The target is PatD, a heterocyst frequency control protein from Spirulina, and the sequence used here may be just one domain of it. The site is a surface formed by helices and the loop at the end of the chain.

Target sequence: MPSPLNCEQYAAIAKPLLDLRKFLTLPEQSVSMAQKRFVVIKQVYQTTILRLDLERLDPQSRSIVTELHRLIRLLETQLMFLKSARTEAAIALRQQQTLEHLNHFIQLLEQFDPARS

The binder is a nanobody of 124 residues, with starting sequence: QVQLVESGGGLVQAGGSLTLSCVASGRTSEILAMGWFRQAPGKEREFVAAIKLLSGRTNYADSVKGRFTISRDDAKNTVYLQMNSLKPEETAVYYCAAAKSYRALTSTSDYDYWGQGTQVTVSS

The two are predicted to dock like this:
């Protein structure tokens, strides 16, 4: 399956994804700072993956892009839930859920790495 | 600019183990991959292992597969090379390297930053 992204496009989204994941694993974190990092991801997503013409993609790539569209919206919702959490248990649960969905997004996106061997 | 500092090298008997560390500092947000190379006296640097920092996907030289493990600690900007069942021919200076873009990562030309190296000596 050839990648629909070139190396520059892949790096552009990979950098802020890595930054957000690192931020979310730190012991002291601000939800507002996590949301700011996510805005960068959304901006890059809108100019790269969202611009892909689904009708020109092979079926596997189309399925991946469709799932990425779902996950980007889910991540936005998960960060909103994290912002509203008030107990340590709720915060930990929402953080774990956000990281799980972020890792799933990353796993799917990795299939578009143009330099994967 | 990115600085890479290796540590953990030393003398070990054949069959032994060592763990190397590489700490990245500076503009580490631009780093997408890190790797290890080694250079024995009179030889060219050769690829040992690499890891893509986002996905965690790893790649190993055939000669070390199953014995060496590369891993990362994103919070510490650190990459590790666990070396088990070491052989005398693996005596070399081991170098950490980092890349700003996505490439195959098995060639020295794929990397933008290099550490000063740490000596590993495997005695029989």
């Amino acid at each position: 399956m050839p990648s629909p992204l070139n190396c520059e496009q892949y790096a552009a989204i990979a950098k802020p994804l890595l930054d957000l994941r690192k931020f979310l694993t730190l012991p002291e974190q601000s939800v507002s700072m996590a949301q700011k990092r996510f805005v960068v991801i959304k901006q890059v997503y809108q100019t790269t993956i969202l611009r892909l013409d689904l009708e020109r993609l092979d079926p596997q790539s189309r399925s991946i892009v469709t799932e990425l569209h779902r996950l980007i919206r889910l991540l936005e919702t998960q960060l909103m839930f994290l912002k509203s959490a008030r107990t340590e248990a709720a915060i930990a649960l929402r953080q774990q859920q956000t990281l799980e969905h972020l890792n799933h997004f990353i796993q799917l996106l990795e299939q578009f790495d143009p330099a994967r061997s | 600019q990115v600085q890479l500092v290796e540590s953990g090298g030393g003398l070990v008997q054949a069959g032994g183990s060592l763990t190397l560390s590489c700490v990245a500092s500076g503009r580490t947000s631009e780093i997408l991959a890190m790797g290890w190379f080694r250079q024995a006296p009179g030889k060219e640097r050769e690829f040992v292992a690499a890891i893509k920092l986002l996905s965690g996907r790893t790649n190993y030289a055939d000669s070390v597969k199953g014995r060496f493990t590369i891993s990362r600690d994103d919070a510490k900007n650190t990459v590790y090379l666990q070396m088990n069942s070491l052989k005398p021919e693996e005596t070399a200076v081991y170098y950490c390297a980092a890349a700003k873009s996505y490439r195959a990562l098995t060639s020295t030309s794929d990397y933008d930053y290099w550490g000063q190296g740490t000596q590993v000596t495997v005695s029989s």

Residues are numbered sequentially along each chain, not by an antibody scheme. All structures and binding effects described here are computed, and none comes from a laboratory experiment.

In the starting model, the binder's Leu32 in CDR1 rests on the target's Ala11, Ala14 and Lys15. From CDR2, Leu53 and Leu54 cover a hydrophobic patch around target Leu18, while Lys52 and Arg57 form salt bridges with target Asp113 and Glu110, respectively. Tyr102 in CDR3 lies against the target's Tyr10, Ala14 and Asp113. Each step alters the running best, initially this design, and is compared with it.

## Step 1: Positions 32, 55 and 102

With tyrosine in place of Leu32, threonine in place of Ser55 and serine in place of Tyr102, the nanobody is predicted to bind far more weakly. No reliable pose emerges. Binder positions 32 and 102 both lay against target Ala14, and Ser55 against target Glu110, so any of the substitutions could be responsible. The starting design stays.

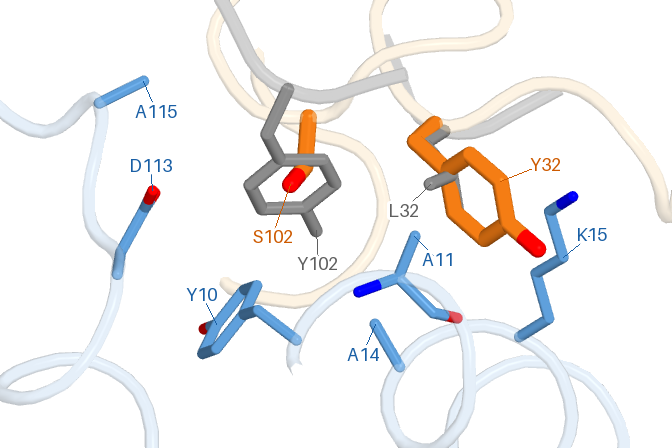
Tyr32 and Ser102 laid onto the earlier pose near target Tyr10, Ala14 and Lys15, with old side chains gray, new ones orange and target residues blue. Here and below, any dashes link polar atoms that lie close in one sampled model; the text counts only contacts that most of the models share.

## Step 2: Position 103

Tryptophan in place of Arg103 makes the modelled interface deteriorate sharply, leaving the placement uncertain. The CDR3 arginine only grazed target Ala115, so lost contacts explain little. A broad, rigid ring may be harder to accommodate there than a flexible chain.

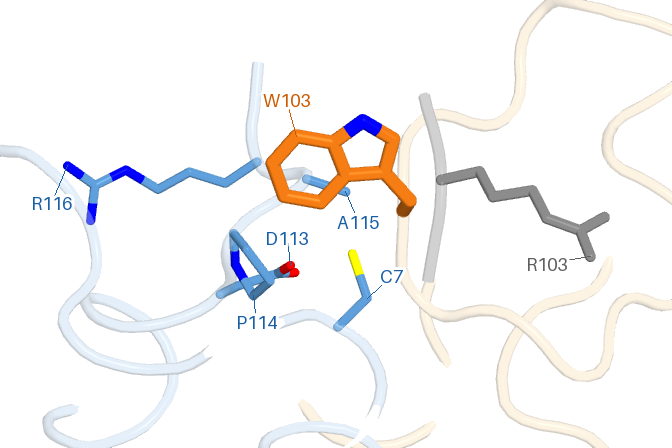
Tryptophan in place of Arg103, laid onto the earlier pose beside target Asp113, Pro114 and Ala115.

## Step 3: Position 32

Given tryptophan in place of Leu32, the binder is predicted to bind much more weakly and has no dependable pose. The leucine sat against the target helix at Ala11, Ala14 and Lys15. Alanines let a partner approach closely, and tryptophan is probably too large for the gap.

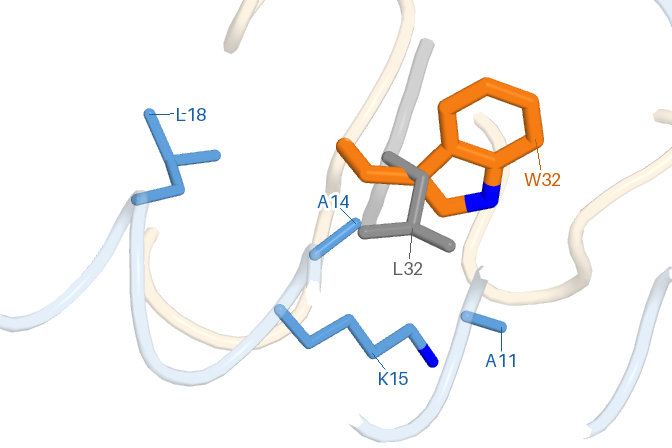
Tryptophan in place of Leu32, with target Ala11, Ala14, Lys15 and Leu18.

## Step 4: Positions 32, 55 and 102 again

This step puts threonine in place of both Leu32 and Ser55, and leucine in place of Tyr102. The modelled interface deteriorates severely, with no trustworthy pose. Position 32 turns polar against the target's alanines and position 102 loses its ring beside target Tyr10, but their effects cannot be separated from that of Thr55.

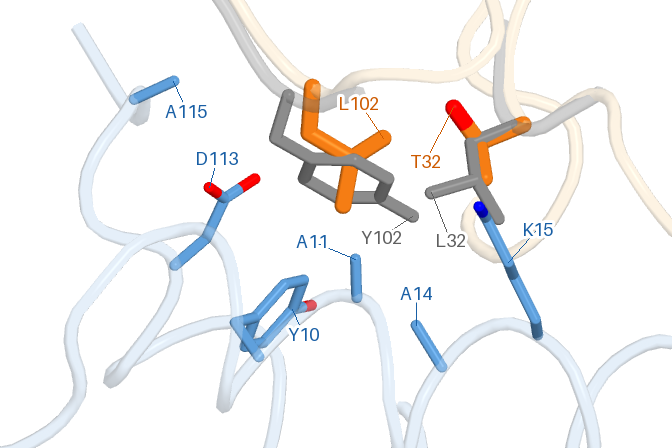
Thr32 and Leu102 with target Tyr10, Ala11, Ala14, Lys15 and Asp113.

## Step 5: Position 54

With isoleucine in place of Leu54, predicted binding is far weaker and the nanobody finds no convincing position. The leucine nestled among the target's Ala14, Leu17, Leu18 and Ile106, its backbone hydrogen-bonded to target Arg21. Isoleucine is the same size but branches nearer the backbone, which suggests that this patch selects for shape as well as hydrophobicity.

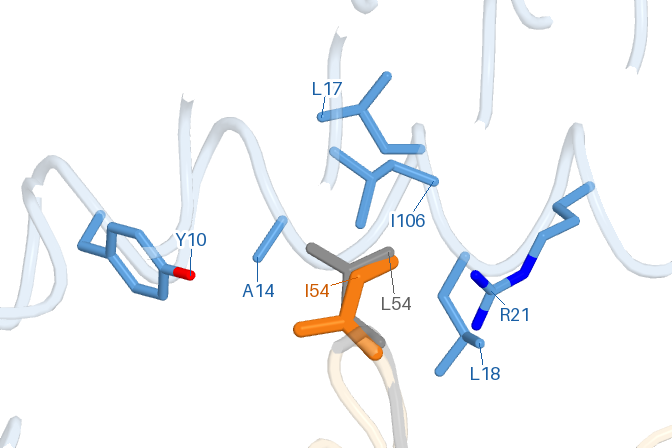
Isoleucine in place of Leu54, with target Ala14, Leu17, Leu18 and Ile106.

## Step 6: Positions 29, 31 and 57

Aspartate in place of Ser29, glycine in place of Ile31 and lysine in place of Arg57 give a design predicted to bind more weakly. Lys57 keeps the salt bridge to target Glu110, and Gly31 brushes target Leu18 as isoleucine did. However, Asp29 comes near the like-charged target Asp19, and the binder's Lys52 loses its hydrogen bond to the backbone of target Ala115. Either could contribute.

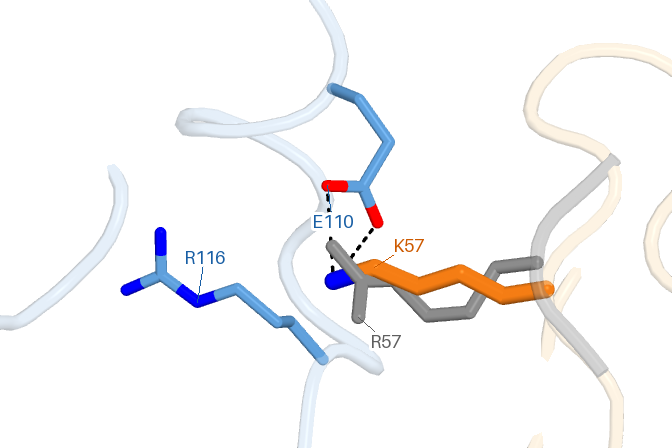
Lysine in place of Arg57, with target Glu110 and Arg116.

## Step 7: Position 29

Aspartate in place of Ser29, on its own, leaves the modelled interface about as good as before. Like serine, it only skims target Lys15. The previous loss therefore probably involves the other substitutions or their combination with this one. Ser29 is kept.

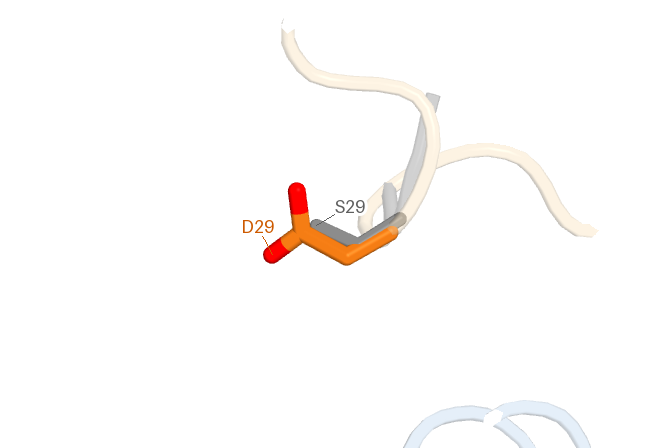
Aspartate in place of Ser29, with no target residue near enough to draw.

## Step 8: Positions 32, 53 and 54

A variant with alanine in place of Leu32, tyrosine in place of Leu53 and valine in place of Leu54 is predicted to bind far more weakly. Its pose is unresolved. These leucines covered the target helix from Ala11 to Leu18, and shrinking two while enlarging the third plausibly spoils that fit.

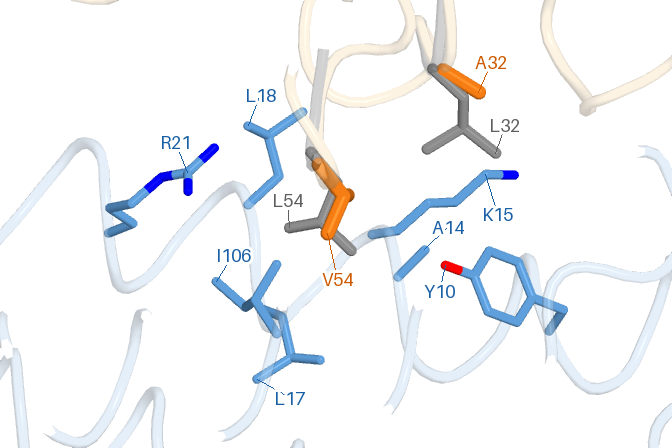
Ala32 and Val54 laid onto the earlier pose near target Ala14, Leu17, Leu18 and Ile106.

## Step 9: Position 103 again

The substitution is leucine in place of Arg103, and the modelled interface deteriorates. Both side chains make only glancing contact with target Ala115, so the contacts offer no explanation. As with tryptophan, hydrophobic bulk may be poorly suited to this edge of the site.

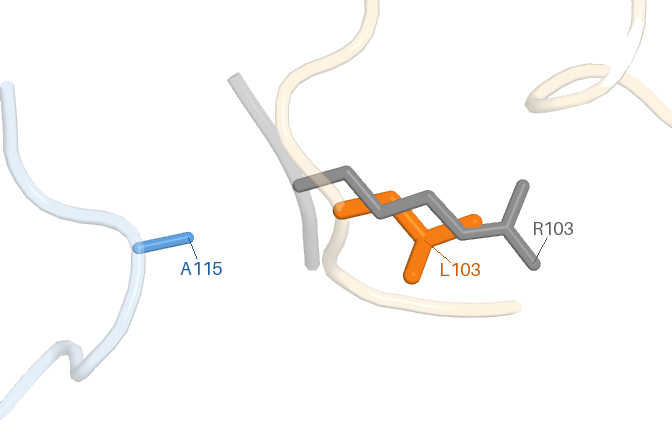
Leucine in place of Arg103, beside target Ala115.

## Step 10: Position 102

With asparagine in place of Tyr102, the nanobody is predicted to bind more tightly. The smaller residue gives up contact with target Ala14, stays against target Tyr10, and hydrogen-bonds to target Asp113, which tyrosine merely leaned on. The binder's Lys100 also gains a backbone hydrogen bond with target Lys15. An amide is a good donor for a carboxylate, which may account for the gain. This design becomes the running best.

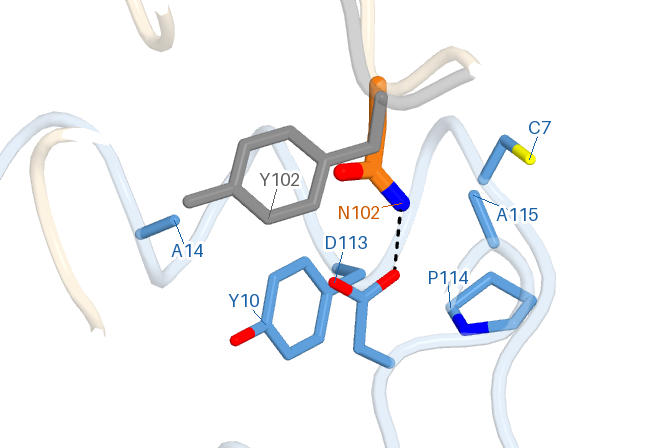
Asparagine in place of Tyr102, with target Cys7, Tyr10, Ala14 and Asp113.

## Step 11: Position 54 again

Placing glycine in place of Leu54 makes the modelled interface deteriorate drastically, and no credible pose remains. Glycine has no side chain to fill the space among the target's Ala14, Leu17, Leu18 and Ile106. Together with the isoleucine result, this points to leucine as a closely fitted anchor.

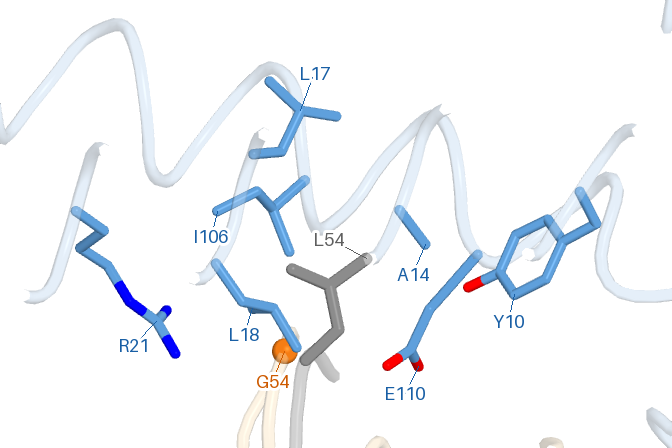
Glycine in place of Leu54, with target Leu17, Leu18, Arg21 and Ile106.

## Step 12: Positions 32, 100 and 103

Valine in place of Leu32, aspartate in place of Lys100 and serine in place of Arg103 are made together, and the modelled interface improves. Val32 still meets target Ala11 and Lys15, though no longer Ala14. Asp100 keeps the backbone hydrogen bond to target Lys15, Ser103 just grazes target Ala115, and the binder's Asn102 now reaches target Cys7.

A negative charge may suit the neighborhood of that lysine better than a positive one, and smaller side chains may let the loops settle closer. No substitution can be credited alone, and all three enter the running best.

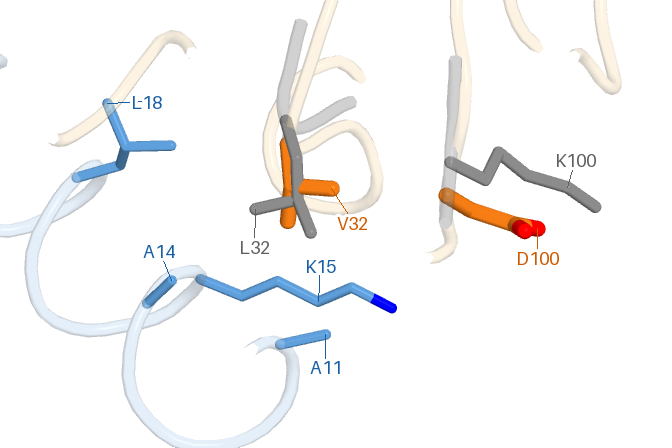
Val32 and Asp100 with target Ala11, Ala14, Lys15 and Leu18.

## Step 13: Positions 29, 54 and 103

Next come lysine in place of Ser29, tyrosine in place of Leu54 and glycine in place of Ser103. The variant is predicted to bind much more weakly and lacks a reliable pose. Both serines were peripheral, so the ring at the sensitive position 54 is the likeliest cause, though it is not tested alone.

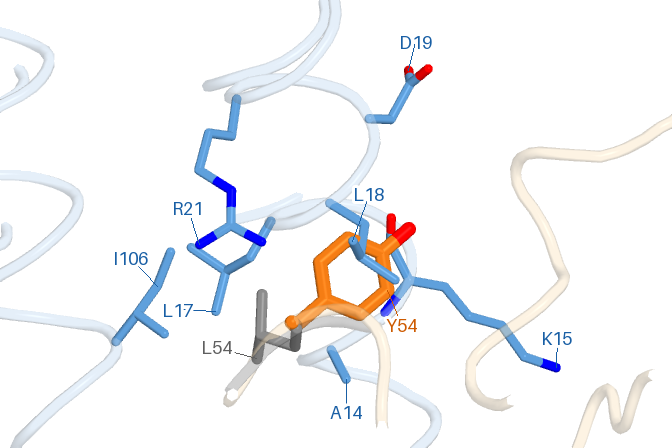
Tyrosine in place of Leu54, laid onto the earlier pose near target Leu17, Leu18 and Ile106.

## Step 14: Position 109

Glutamate in place of Ser109 leaves predicted binding essentially unchanged. Neither residue at this CDR3 position makes lasting contact with the target, so the new charge has no evident partner. The serine stays.

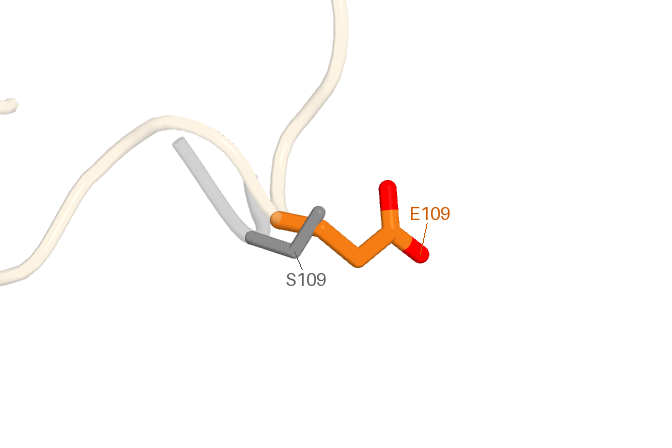
Glutamate in place of Ser109, with no target residue close enough to show.

## Step 15: Positions 29, 55 and 102

With valine in place of Ser29, tyrosine in place of Ser55 and aspartate in place of Asn102, the modelled interface deteriorates greatly and the pose becomes indeterminate. Aspartate would set a negative charge where asparagine hydrogen-bonded to target Asp113, and tyrosine may crowd target Glu110, where a small serine sat. Both explanations are plausible, but neither is isolated.

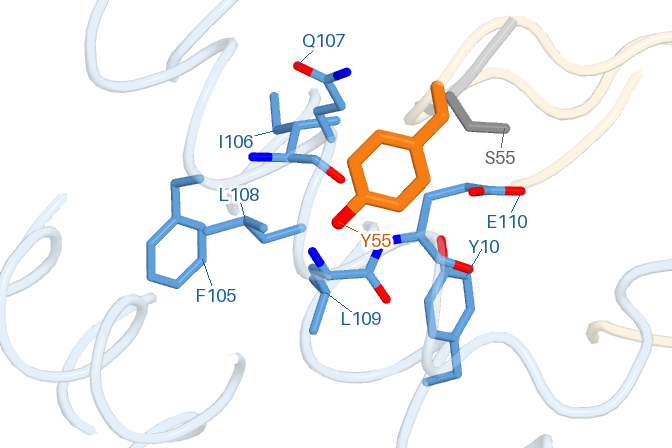
Tyrosine in place of Ser55, laid onto the earlier pose near target Ile106, Leu109 and Glu110.

## Step 16: Tyrosine at position 103

Carrying tyrosine in place of Ser103, the binder is predicted to bind more weakly. The ring settles on the target's Cys7, Tyr10 and Ala11, and the binder's Glu30 and Asp100 gain salt bridges to target Lys15. Yet the binder's Asn102 loses both its contact with target Cys7 and its hydrogen bond to target Asp113. The new contacts apparently fail to compensate, and Ser103 is retained.

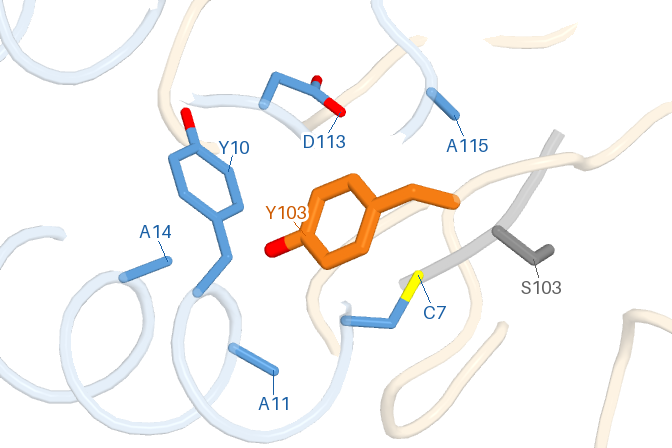
Tyrosine in place of Ser103, with target Cys7, Tyr10, Ala11 and Asp113.

## Step 17: Position 101

Lysine in place of Ser101 yields a design predicted to bind more tightly, which becomes the running best. Neither side chain touches the target consistently, so the contacts do not explain the gain. An indirect effect on CDR3 shape or charge is possible.

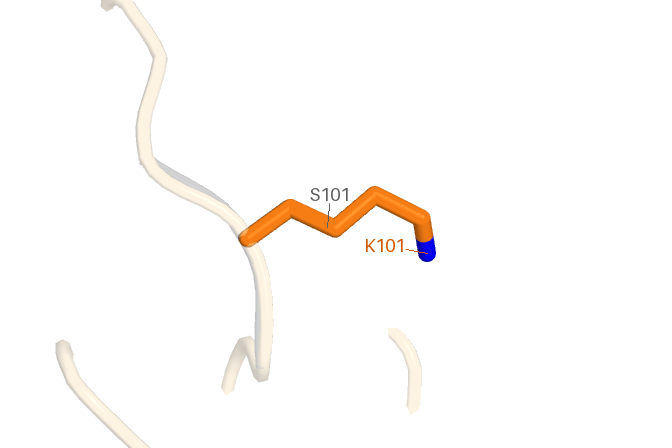
Lysine in place of Ser101, with no target residue within drawing range.

## The resulting design

The best design overall carries Val32, Asp100, Lys101, Asn102 and Ser103. It is predicted to bind far more tightly than the starting nanobody, and its interface is modelled with confidence.

Final sequence: QVQLVESGGGLVQAGGSLTLSCVASGRTSEIVAMGWFRQAPGKEREFVAAIKLLSGRTNYADSVKGRFTISRDDAKNTVYLQMNSLKPEETAVYYCAAADKNSALTSTSDYDYWGQGTQVTVSS

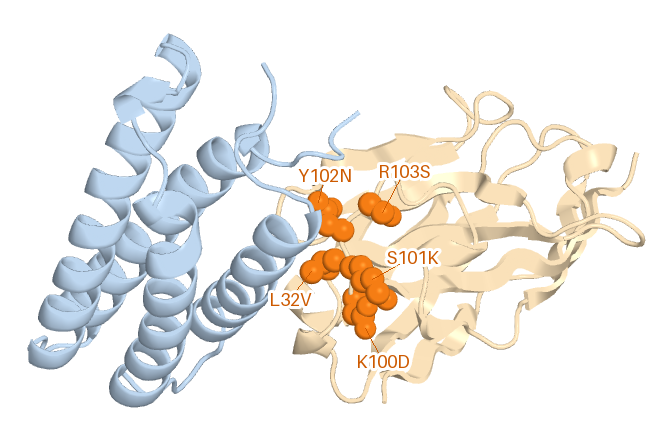
The whole final complex, with the target pale blue, the binder pale orange and the side chains that differ from the start as orange spheres.

## What this target wants

The predictions favor keeping CDR2 intact. Binder position 54 prefers leucine for the patch formed by target Ala14, Leu17, Leu18 and Ile106, since both isoleucine and glycine fare very poorly. Beside it, Leu53 covers target Leu18, and both leucine backbones hydrogen-bond to target Arg21. The binder's positive Lys52 and Arg57 pair with target Asp113 and Glu110, with the small Ser55 between them. In the final model, framework Asp74 and Asn77 add polar links to target Arg21 and Lys22, respectively.

Outside CDR2, the predictions favor asparagine at binder position 102, hydrogen-bonded to target Asp113. They also support a modest aliphatic residue at 32, aspartate at 100 and serine at 103, though these are favored only as a group. Lysine at 101 helps for reasons that remain unclear.

The substitutions to avoid, by these predictions, are tryptophan at 32, bulky hydrophobic or aromatic residues at 103, and any reshaping of Leu54. Acidic residues at the peripheral positions 29 and 109 bring no computed benefit, and extra contacts appear to be a poor trade if they cost Asn102 its hydrogen bond.